# Editing a minibinder against a LytR C-terminal domain-containing protein

The target is a LytR C-terminal domain-containing protein from a Gemmatimonadales bacterium.

Target sequence: MALLARRSPEPPRSATPAIPEPGRRITVEVLNGTPRPGAARAGTRLLRRRGIDVVFYGNADSAVSATEIIVRRGETARGREVRAALGVGRIVLATDTLRRVDVSVVLGPDFTPAGEFYP

Starting binder: MDKKYYIEKVKDGDLKGYNLRDKDKSIYVTIMKGKDGKIYLDIYSPELNIEDYDIEITPEELKKLLKLLQ

A model of the two together, with the target as the first chain:
């Protein structure tokens, strides 16, 4: 029998959709600041499964030595929410209300997701 | 076919590909190719509570599927 969906940690999408208030959902981008290919995709998948609305992922402008959670809009509590879901990272306030996201996550080598997403 | 999509190039280290976004709905489809020769296809929608399902296929397998659609 199908024991369980191999990558489904929780019920499928069909049961009870989470419907946060539209203007209250924290939007996030995840940027790869590590030498590991696929780190931003891995971080994005992890955050999305934990209810964080990651709307973009890609490469950071430069490598970082440790993960940074950069609050672009609003209060640092938004960074704490993202950090709680990610499990790692230093929260930095660098407000930029013209950005498309509320929080930028720049992944560093201290981000070590379980399993392999990209050999 | 009748949907309008936003397409933008994305990179994640040496993973390269495209993100397709439905302009009228918060639905994101990302297709990435790695140096391992595999294609990583993701689908995500916060409004539909789609948590980011993924599939790994080879370019050959995807090509066969596209030919079937013609």
């Amino acid at each position: 029998m199908a024991l369980l969906a191999r990558r489904s940690p929780e019920p499928p999408r069909s049961a009870t959709p989470a419907i946060p208030e539209p203007g209250r959902r924290i939007t996030v981008e995840v940027l790869n600041g590590t030498p590991r290919p696929g780190a931003a995709r891995a971080g994005t998948r992890l955050l999305r499964r934990r209810g964080i609305d990651v709307v973009f992922y890609g490469n950071a402008d430069s490598a970082v030595s440790a993960t940074e959670i950069i609050v672009r809009r609003g209060e640092t509590a938004r960074g704490r929410e993202v950090r709680a879901a990610l499990g790692v990272g230093r929260i930095v306030l660098a407000t930029d209300t013209l950005r498309r996201v509320d929080v930028s996550v720049v992944l560093g080598p201290d981000f070590t997701p379980a399993g392999e997403f990209y050999p | 076919m009748d949907k309008k999509y936003y397409i933008e190039k994305v990179k994640d280290g040496d993973l390269k590909g495209y993100n397709l976004r439905d302009k009228d709905k918060s639905i994101y489809v990302t297709i990435m190719k790695g140096k391992d020769g595999k294609i990583y296809l993701d689908i995500y929608s916060p409004e539909l509570n789609i948590e980011d399902y993924d599939i790994e296929i080879t370019p050959e397998e995807l090509k066969k599927l596209l030919k079937l659609l013609q």

Every structure and binding effect described here is predicted by computation rather than measured.

## Round 1

Leu15→Ile is predicted to be neutral. In the binder's second strand, Leu15 lies against the target's Tyr118, whereas isoleucine, which branches closer to the backbone, meets target Pro37. One hydrophobic contact seems to substitute for another, and the starting design remains the baseline.

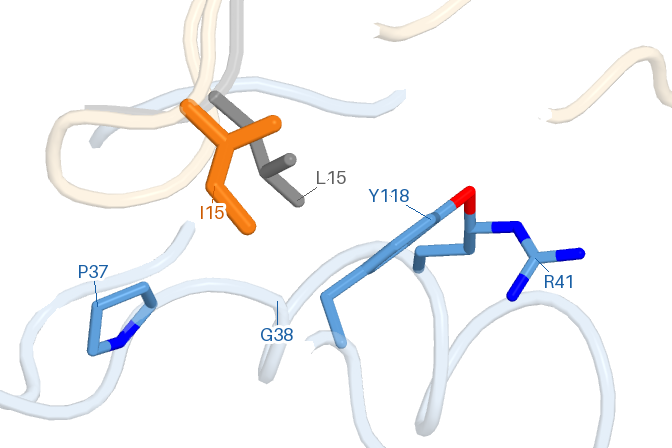
Leu15→Ile near target Pro37 and Tyr118, with the old side chain in gray, the new one in orange and target residues in blue. Each close-up shows one of several predicted models, with close polar atoms joined by dashes; some don't hold up in repeat predictions, and the text doesn't count them.

## Round 2

Asp14→Asn/Leu15→Ile leaves predicted affinity about the same, so neither edit is kept. The binder's loop residue Asp14 rests on target Pro37 and hydrogen bonds to target Tyr118. Asparagine loses that bond and only grazes the proline, which Ile15 again contacts. The charge at position 14 appears dispensable here.

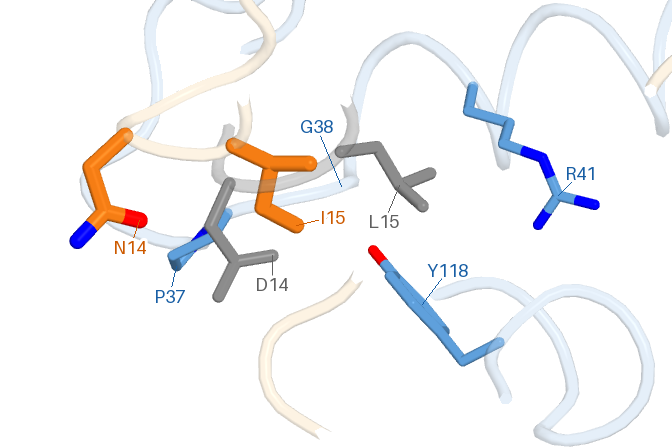
Asp14→Asn/Leu15→Ile beside target Pro37, Gly38, Arg41 and Tyr118.

## Round 3

With Pro46→Leu, the modelled interface neither improves nor deteriorates. Both side chains sit against the target's Arg25 and Asp53 from a binder loop. Extra hydrocarbon presumably offers little to these charged neighbours, and the baseline keeps its proline.

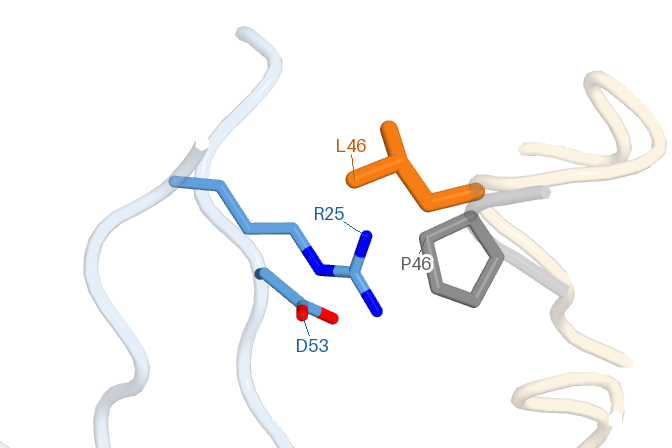
Pro46→Leu next to target Arg25 and Asp53.

## Round 4

Asp12→Asn/Asp54→Glu is predicted to be strongly deleterious and is discarded. No reliable bound arrangement emerges, so only the old contacts can guide us.

Asp12, in the binder's first strand, hydrogen bonds to target Asn32 and to the backbone of target Gly38 through Arg41, where a helix begins. A carboxylate suits the exposed NH groups of a helix start better than a neutral amide does. Binder loop residue Asp54 forms salt bridges with target Arg41 and Arg45, which a longer side chain might disturb. Either edit could be responsible.

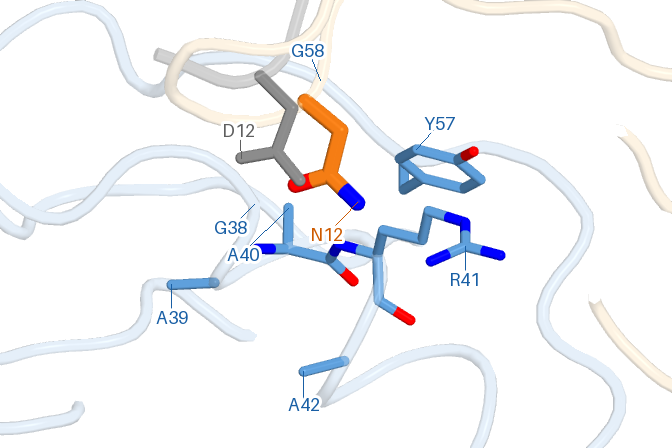
Asp12→Asn overlaid on the baseline pose, with target Gly38 through Ala42, Tyr57 and Gly58.

## Round 5

Tyr28→Phe/Pro46→Arg outperforms the baseline in silico and replaces it. In the binder's third strand, Phe28 keeps the tyrosine's contact with target Val55, a nonpolar partner with no need for a hydroxyl. Arg46 still lies against target Asp53 and adds a hydrogen bond to the backbone of target Gly51.

Elsewhere, binder Val10 and Lys25 gain contacts with target Tyr57 and Val55 respectively, while binder Asp42 loses its hydrogen bond to that tyrosine. Both edits make chemical sense, but their contributions cannot be separated.

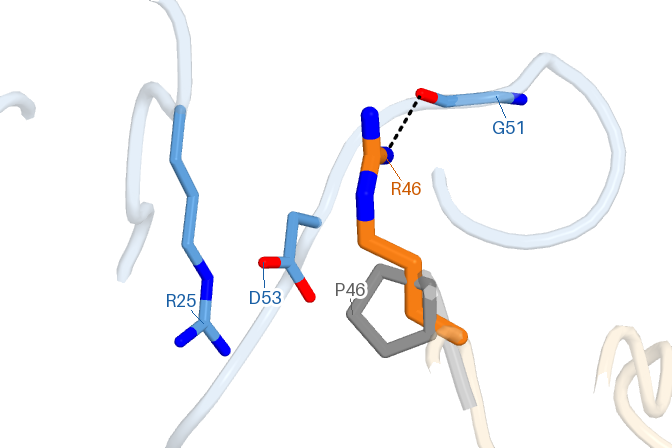
Pro46→Arg with target Arg25, Gly51 and Asp53.

## Round 6

Lys25→Met makes no real difference in silico and is not carried forward. This binder loop position hydrogen bonds through its backbone to target Arg25 and leans on target Val55. Methionine preserves both interactions, probably because neither requires lysine's charged tip.

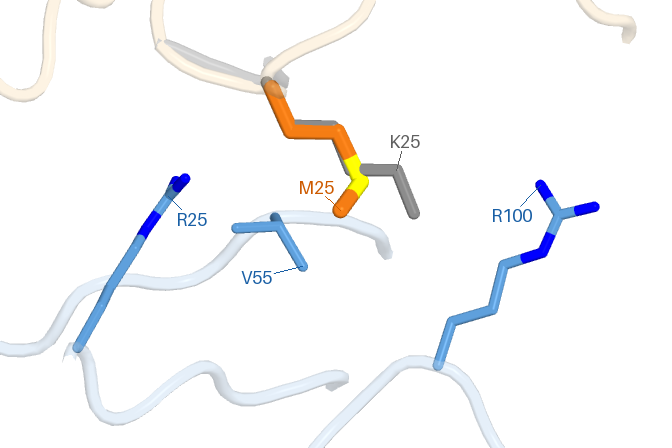
Lys25→Met among target Arg25, Val55 and Arg100.

## Round 7

Asp52→Ala is expected to enhance affinity and becomes the baseline. Asp52, in the binder's fifth strand, touches target Arg45 and forms a salt bridge with target Arg48, while alanine has no lasting contact with the target.

The binder shifts, however, so that its Glu51 pairs with target Arg49 and its Tyr53 settles against target Arg45. The benefit may come from this repositioning, a reminder that an individual salt bridge is not always worth preserving.

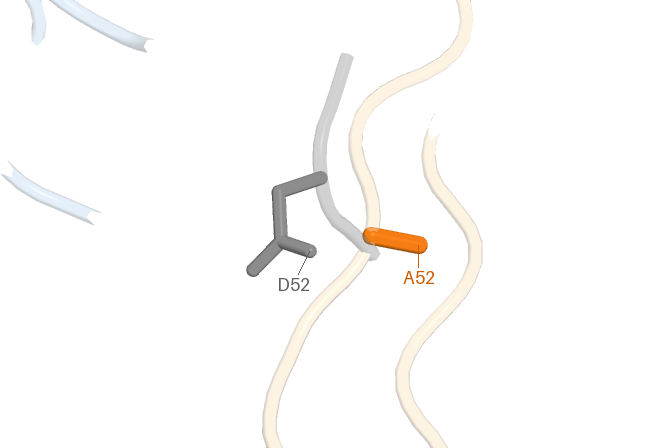
Asp52→Ala with the old binder overlaid on the new pose and no target residue near enough to draw.

## Round 8

Tyr44→Lys/Asp54→Glu is predicted to destabilize the complex severely, and the baseline stands. The model cannot place this variant with any certainty. Tyr44, in the binder's fourth strand, normally lies against target Arg48, so lysine would swap an aromatic surface for a repelling charge. Glu54 could also upset the salt bridges to target Arg41 and Arg45. It appeared in round 4 too, but never alone, so its role is uncertain.

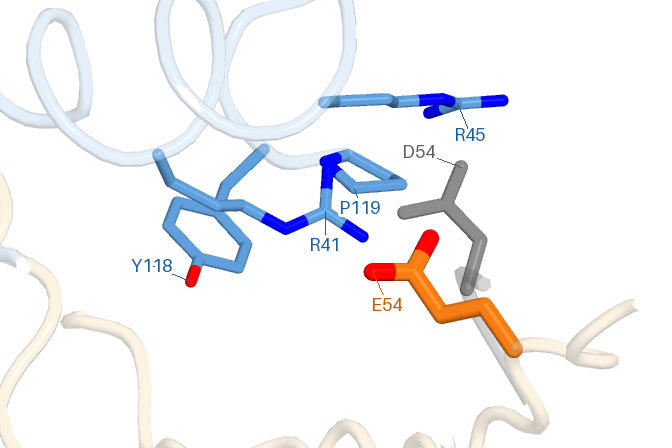
Asp54→Glu overlaid on the baseline pose, with target Arg41, Arg45, Tyr118 and Pro119.

## Round 9

Asp36→Asn is predicted to be neutral, leaving the baseline unchanged. Either side chain only brushes target Pro119 from a binder loop, so the charge here probably contributes little.

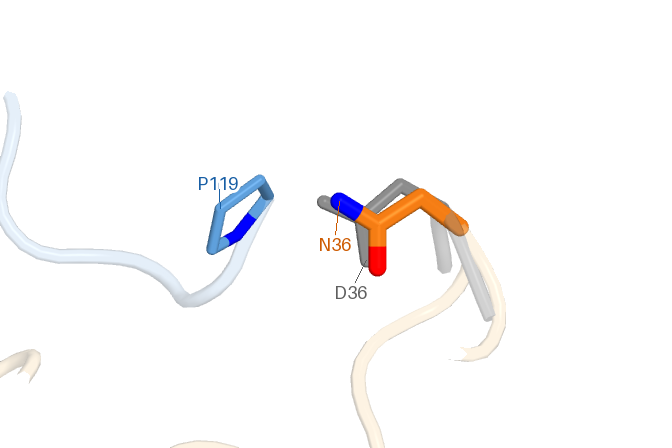
Asp36→Asn near target Pro119.

## Round 10

Asp12→Thr/Leu15→Trp is expected to reduce affinity sharply and is dropped. There is no trustworthy pose to inspect. Threonine is uncharged and unlikely to reproduce aspartate's hydrogen bonds at the target's helix start. Tryptophan may also be too large where binder Leu15 now fits against target Pro37 and Tyr118, so the cause remains ambiguous.

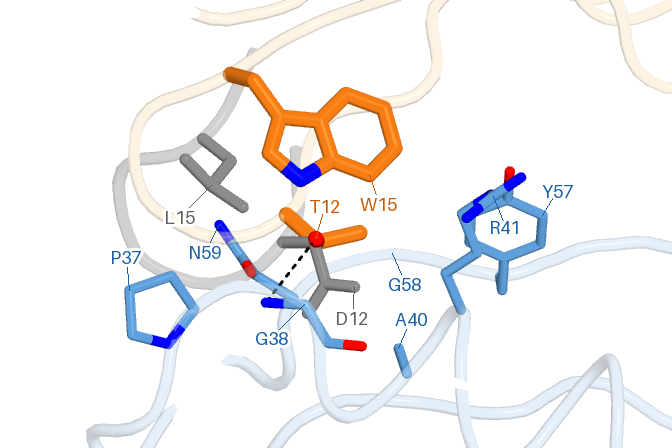
Asp12→Thr/Leu15→Trp with target Pro37, Gly38, Ala40, Arg41 and Tyr57.

## Round 11

Asp12→Trp/Asp36→Asn underperforms by a wide margin in silico and is set aside, again without a dependable pose. Since binder Asn36 alone was neutral in round 9, Trp12 is the likely cause. Its bulky ring cannot accept the hydrogen bonds that aspartate receives, and may crowd target Gly38 and Ala40.

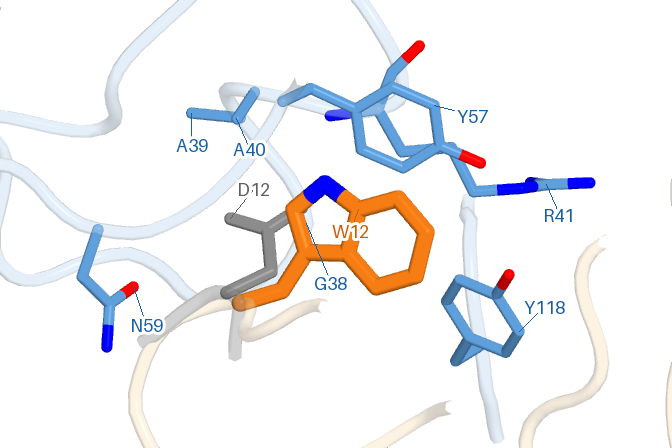
Asp12→Trp beside target Gly38 through Arg41, Tyr57 and Asn59.

## Round 12

With Asp12→Ala/Leu15→Glu, the modelled interface deteriorates badly, and neither edit is kept. Ala12 makes no persistent contact with the target, and its binder neighbours Lys11 and Gly13 lose their backbone hydrogen bonds to target Asn59. Glu15 still reaches target Tyr118 but no longer Pro37. This suggests that Asp12 holds the surrounding backbone in place, although Glu15 may share in the loss.

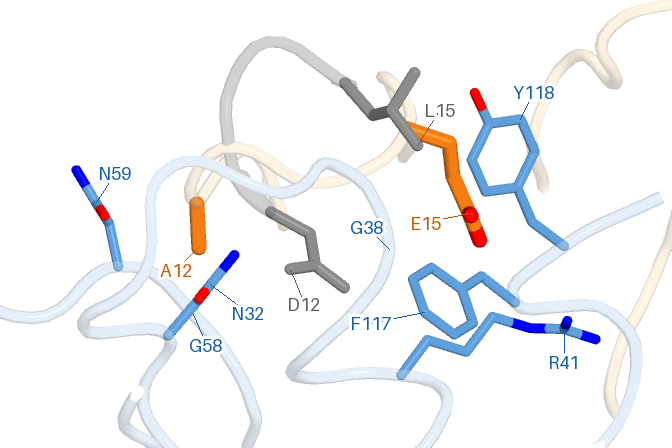
Asp12→Ala/Leu15→Glu with target Asn32, Gly38, Arg41, Asn59 and Tyr118.

## Round 13

Asp12→Glu/Phe28→Trp is predicted to be highly deleterious, with no convincing bound arrangement, so the baseline holds. Glutamate keeps the charge at binder position 12 but adds a methylene, while tryptophan enlarges the ring that rests on target Val55. Either might spoil a close fit.

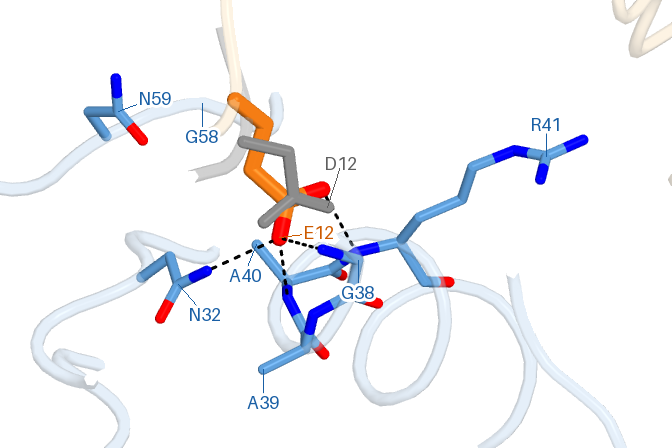
Asp12→Glu with target Asn32, Gly38 through Arg41, Gly58 and Asn59.

## Round 14

Asp12→Glu on its own is expected to reduce affinity and is not adopted. Glutamate still hydrogen bonds to target Asn32 and the backbone of target Ala39 through Arg41, but the backbone-to-backbone bond with target Gly38 disappears. The longer side chain apparently reaches the same site at some cost in geometry.

The loss is smaller than in round 13, which suggests that binder Trp28 adds a penalty, at least alongside Glu12.

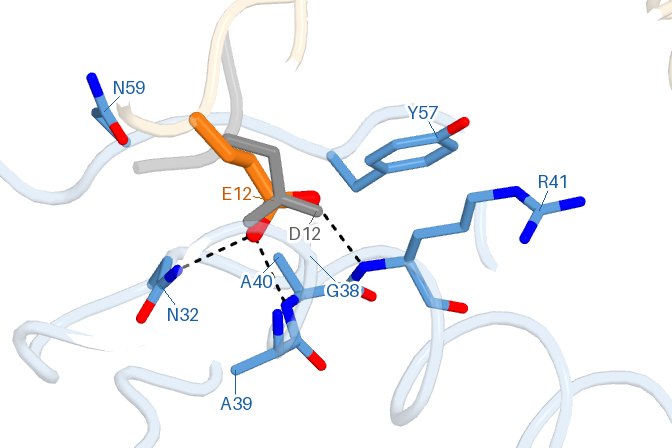
Asp12→Glu with target Asn32, Gly38 through Arg41, Tyr57 and Asn59.

## Round 15

Gly13→Asn/Lys25→Asp underperforms in silico, so both binder loop positions stay as they were. Asn13 retains the backbone bond to target Asn59, adds one from its side chain to the backbone of target Thr34, and touches target Pro35 and Arg36. Asp25 forms a salt bridge with target Arg100 but gives up the contacts with target Arg25 and Val55.

The pose also moves. Binder Val10 leaves target Tyr57, and binder Arg46 gains a salt bridge with target Asp53 while approaching the like charge of target Arg25. The new contacts seem not to repay these costs, though neither edit can be singled out.

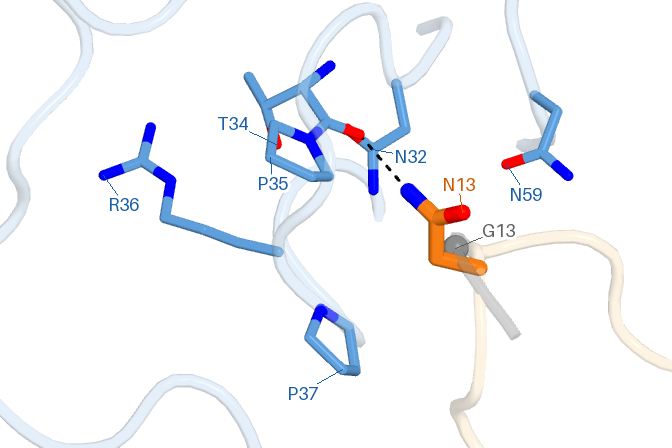
Gly13→Asn with target Asn32, Thr34 through Pro37, and Asn59.

## Round 16

Met32→Tyr/Asn49→Arg is predicted to stabilize the complex and becomes the baseline. In the binder's third strand, Met32 contacts only target Tyr118. Tyrosine keeps that contact, extends to target Pro119 and hydrogen bonds to target Arg41, so both ring and hydroxyl appear useful. Binder Leu15 also gains contacts with target Gly38 and Arg41, and binder Lys35 bonds to the backbone of target Tyr118.

Position 49, in the binder's fifth strand, has no sustained target contact before or after. The contacts point toward Tyr32, but no variant tests it alone.

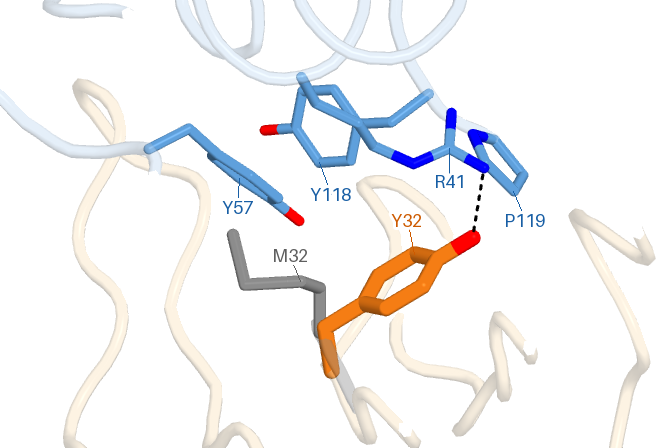
Met32→Tyr among target Arg41, Tyr57, Tyr118 and Pro119.

## Round 17

Asp42→Lys/Arg46→Leu is predicted to destabilize the complex greatly and is rejected. No credible pose is found. Asp42, in the binder's fourth strand, forms a salt bridge with target Arg41, and lysine would turn that attraction into repulsion. Leu46 cannot make arginine's hydrogen bond to target Gly51. Leucine was tolerated there in round 3, so the charge reversal is the stronger suspect, although that was a different baseline.

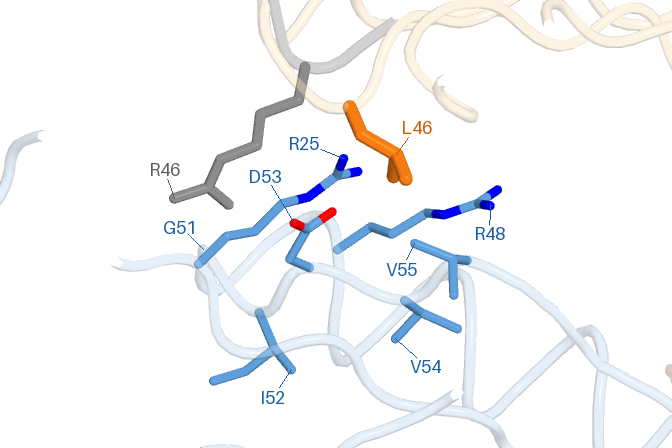
Arg46→Leu overlaid on the baseline pose, with target Arg25, Arg48 and Gly51 through Val55.

## The final design and what the target wants

The best design is the one from round 16, carrying Tyr28→Phe/Met32→Tyr/Pro46→Arg/Asn49→Arg/Asp52→Ala. It far outperforms the starting binder in silico, and its interface is modelled with confidence.

Final binder: MDKKYYIEKVKDGDLKGYNLRDKDKSIFVTIYKGKDGKIYLDIYSRELRIEAYDIEITPEELKKLLKLLQ

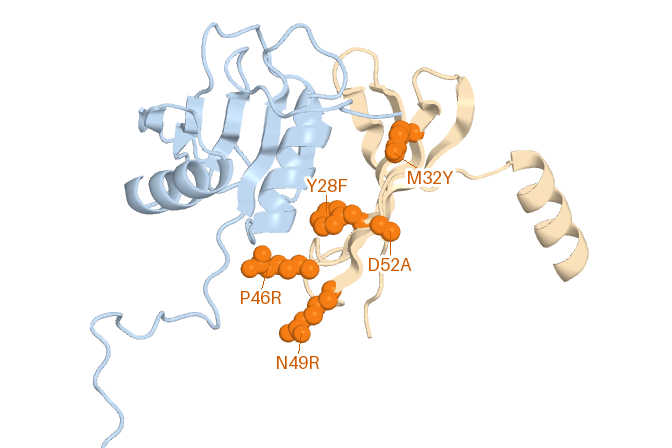
The final complex, with the target in pale blue, the binder in pale orange and side chains that differ from the start as orange spheres.

Above all, the predictions favor aspartate at binder position 12, bonded to the start of the target's helix and flanked by backbone bonds to target Asn59. Every variant that replaces it underperforms, even with glutamate alone. They also favor keeping binder Asp42 and Asp54 opposite target Arg41 and Arg45, and binder Tyr44 against target Arg48, though that evidence comes from paired edits.

Around these polar contacts, the favored binder has Phe28 on target Val55, Tyr32 spanning target Arg41, Tyr118 and Pro119, a medium-sized hydrophobic residue at 15, and Arg46 reaching the backbone of target Gly51. Alanine is preferred to aspartate at binder position 52, while positions 14 and 36 tolerate asparagine and position 25 tolerates methionine.

The predictions argue against positive charges facing the target's arginine-rich helix, tryptophan at the binder's close-fitting positions 12, 15 and 28, and new contacts that come at the expense of the existing fit.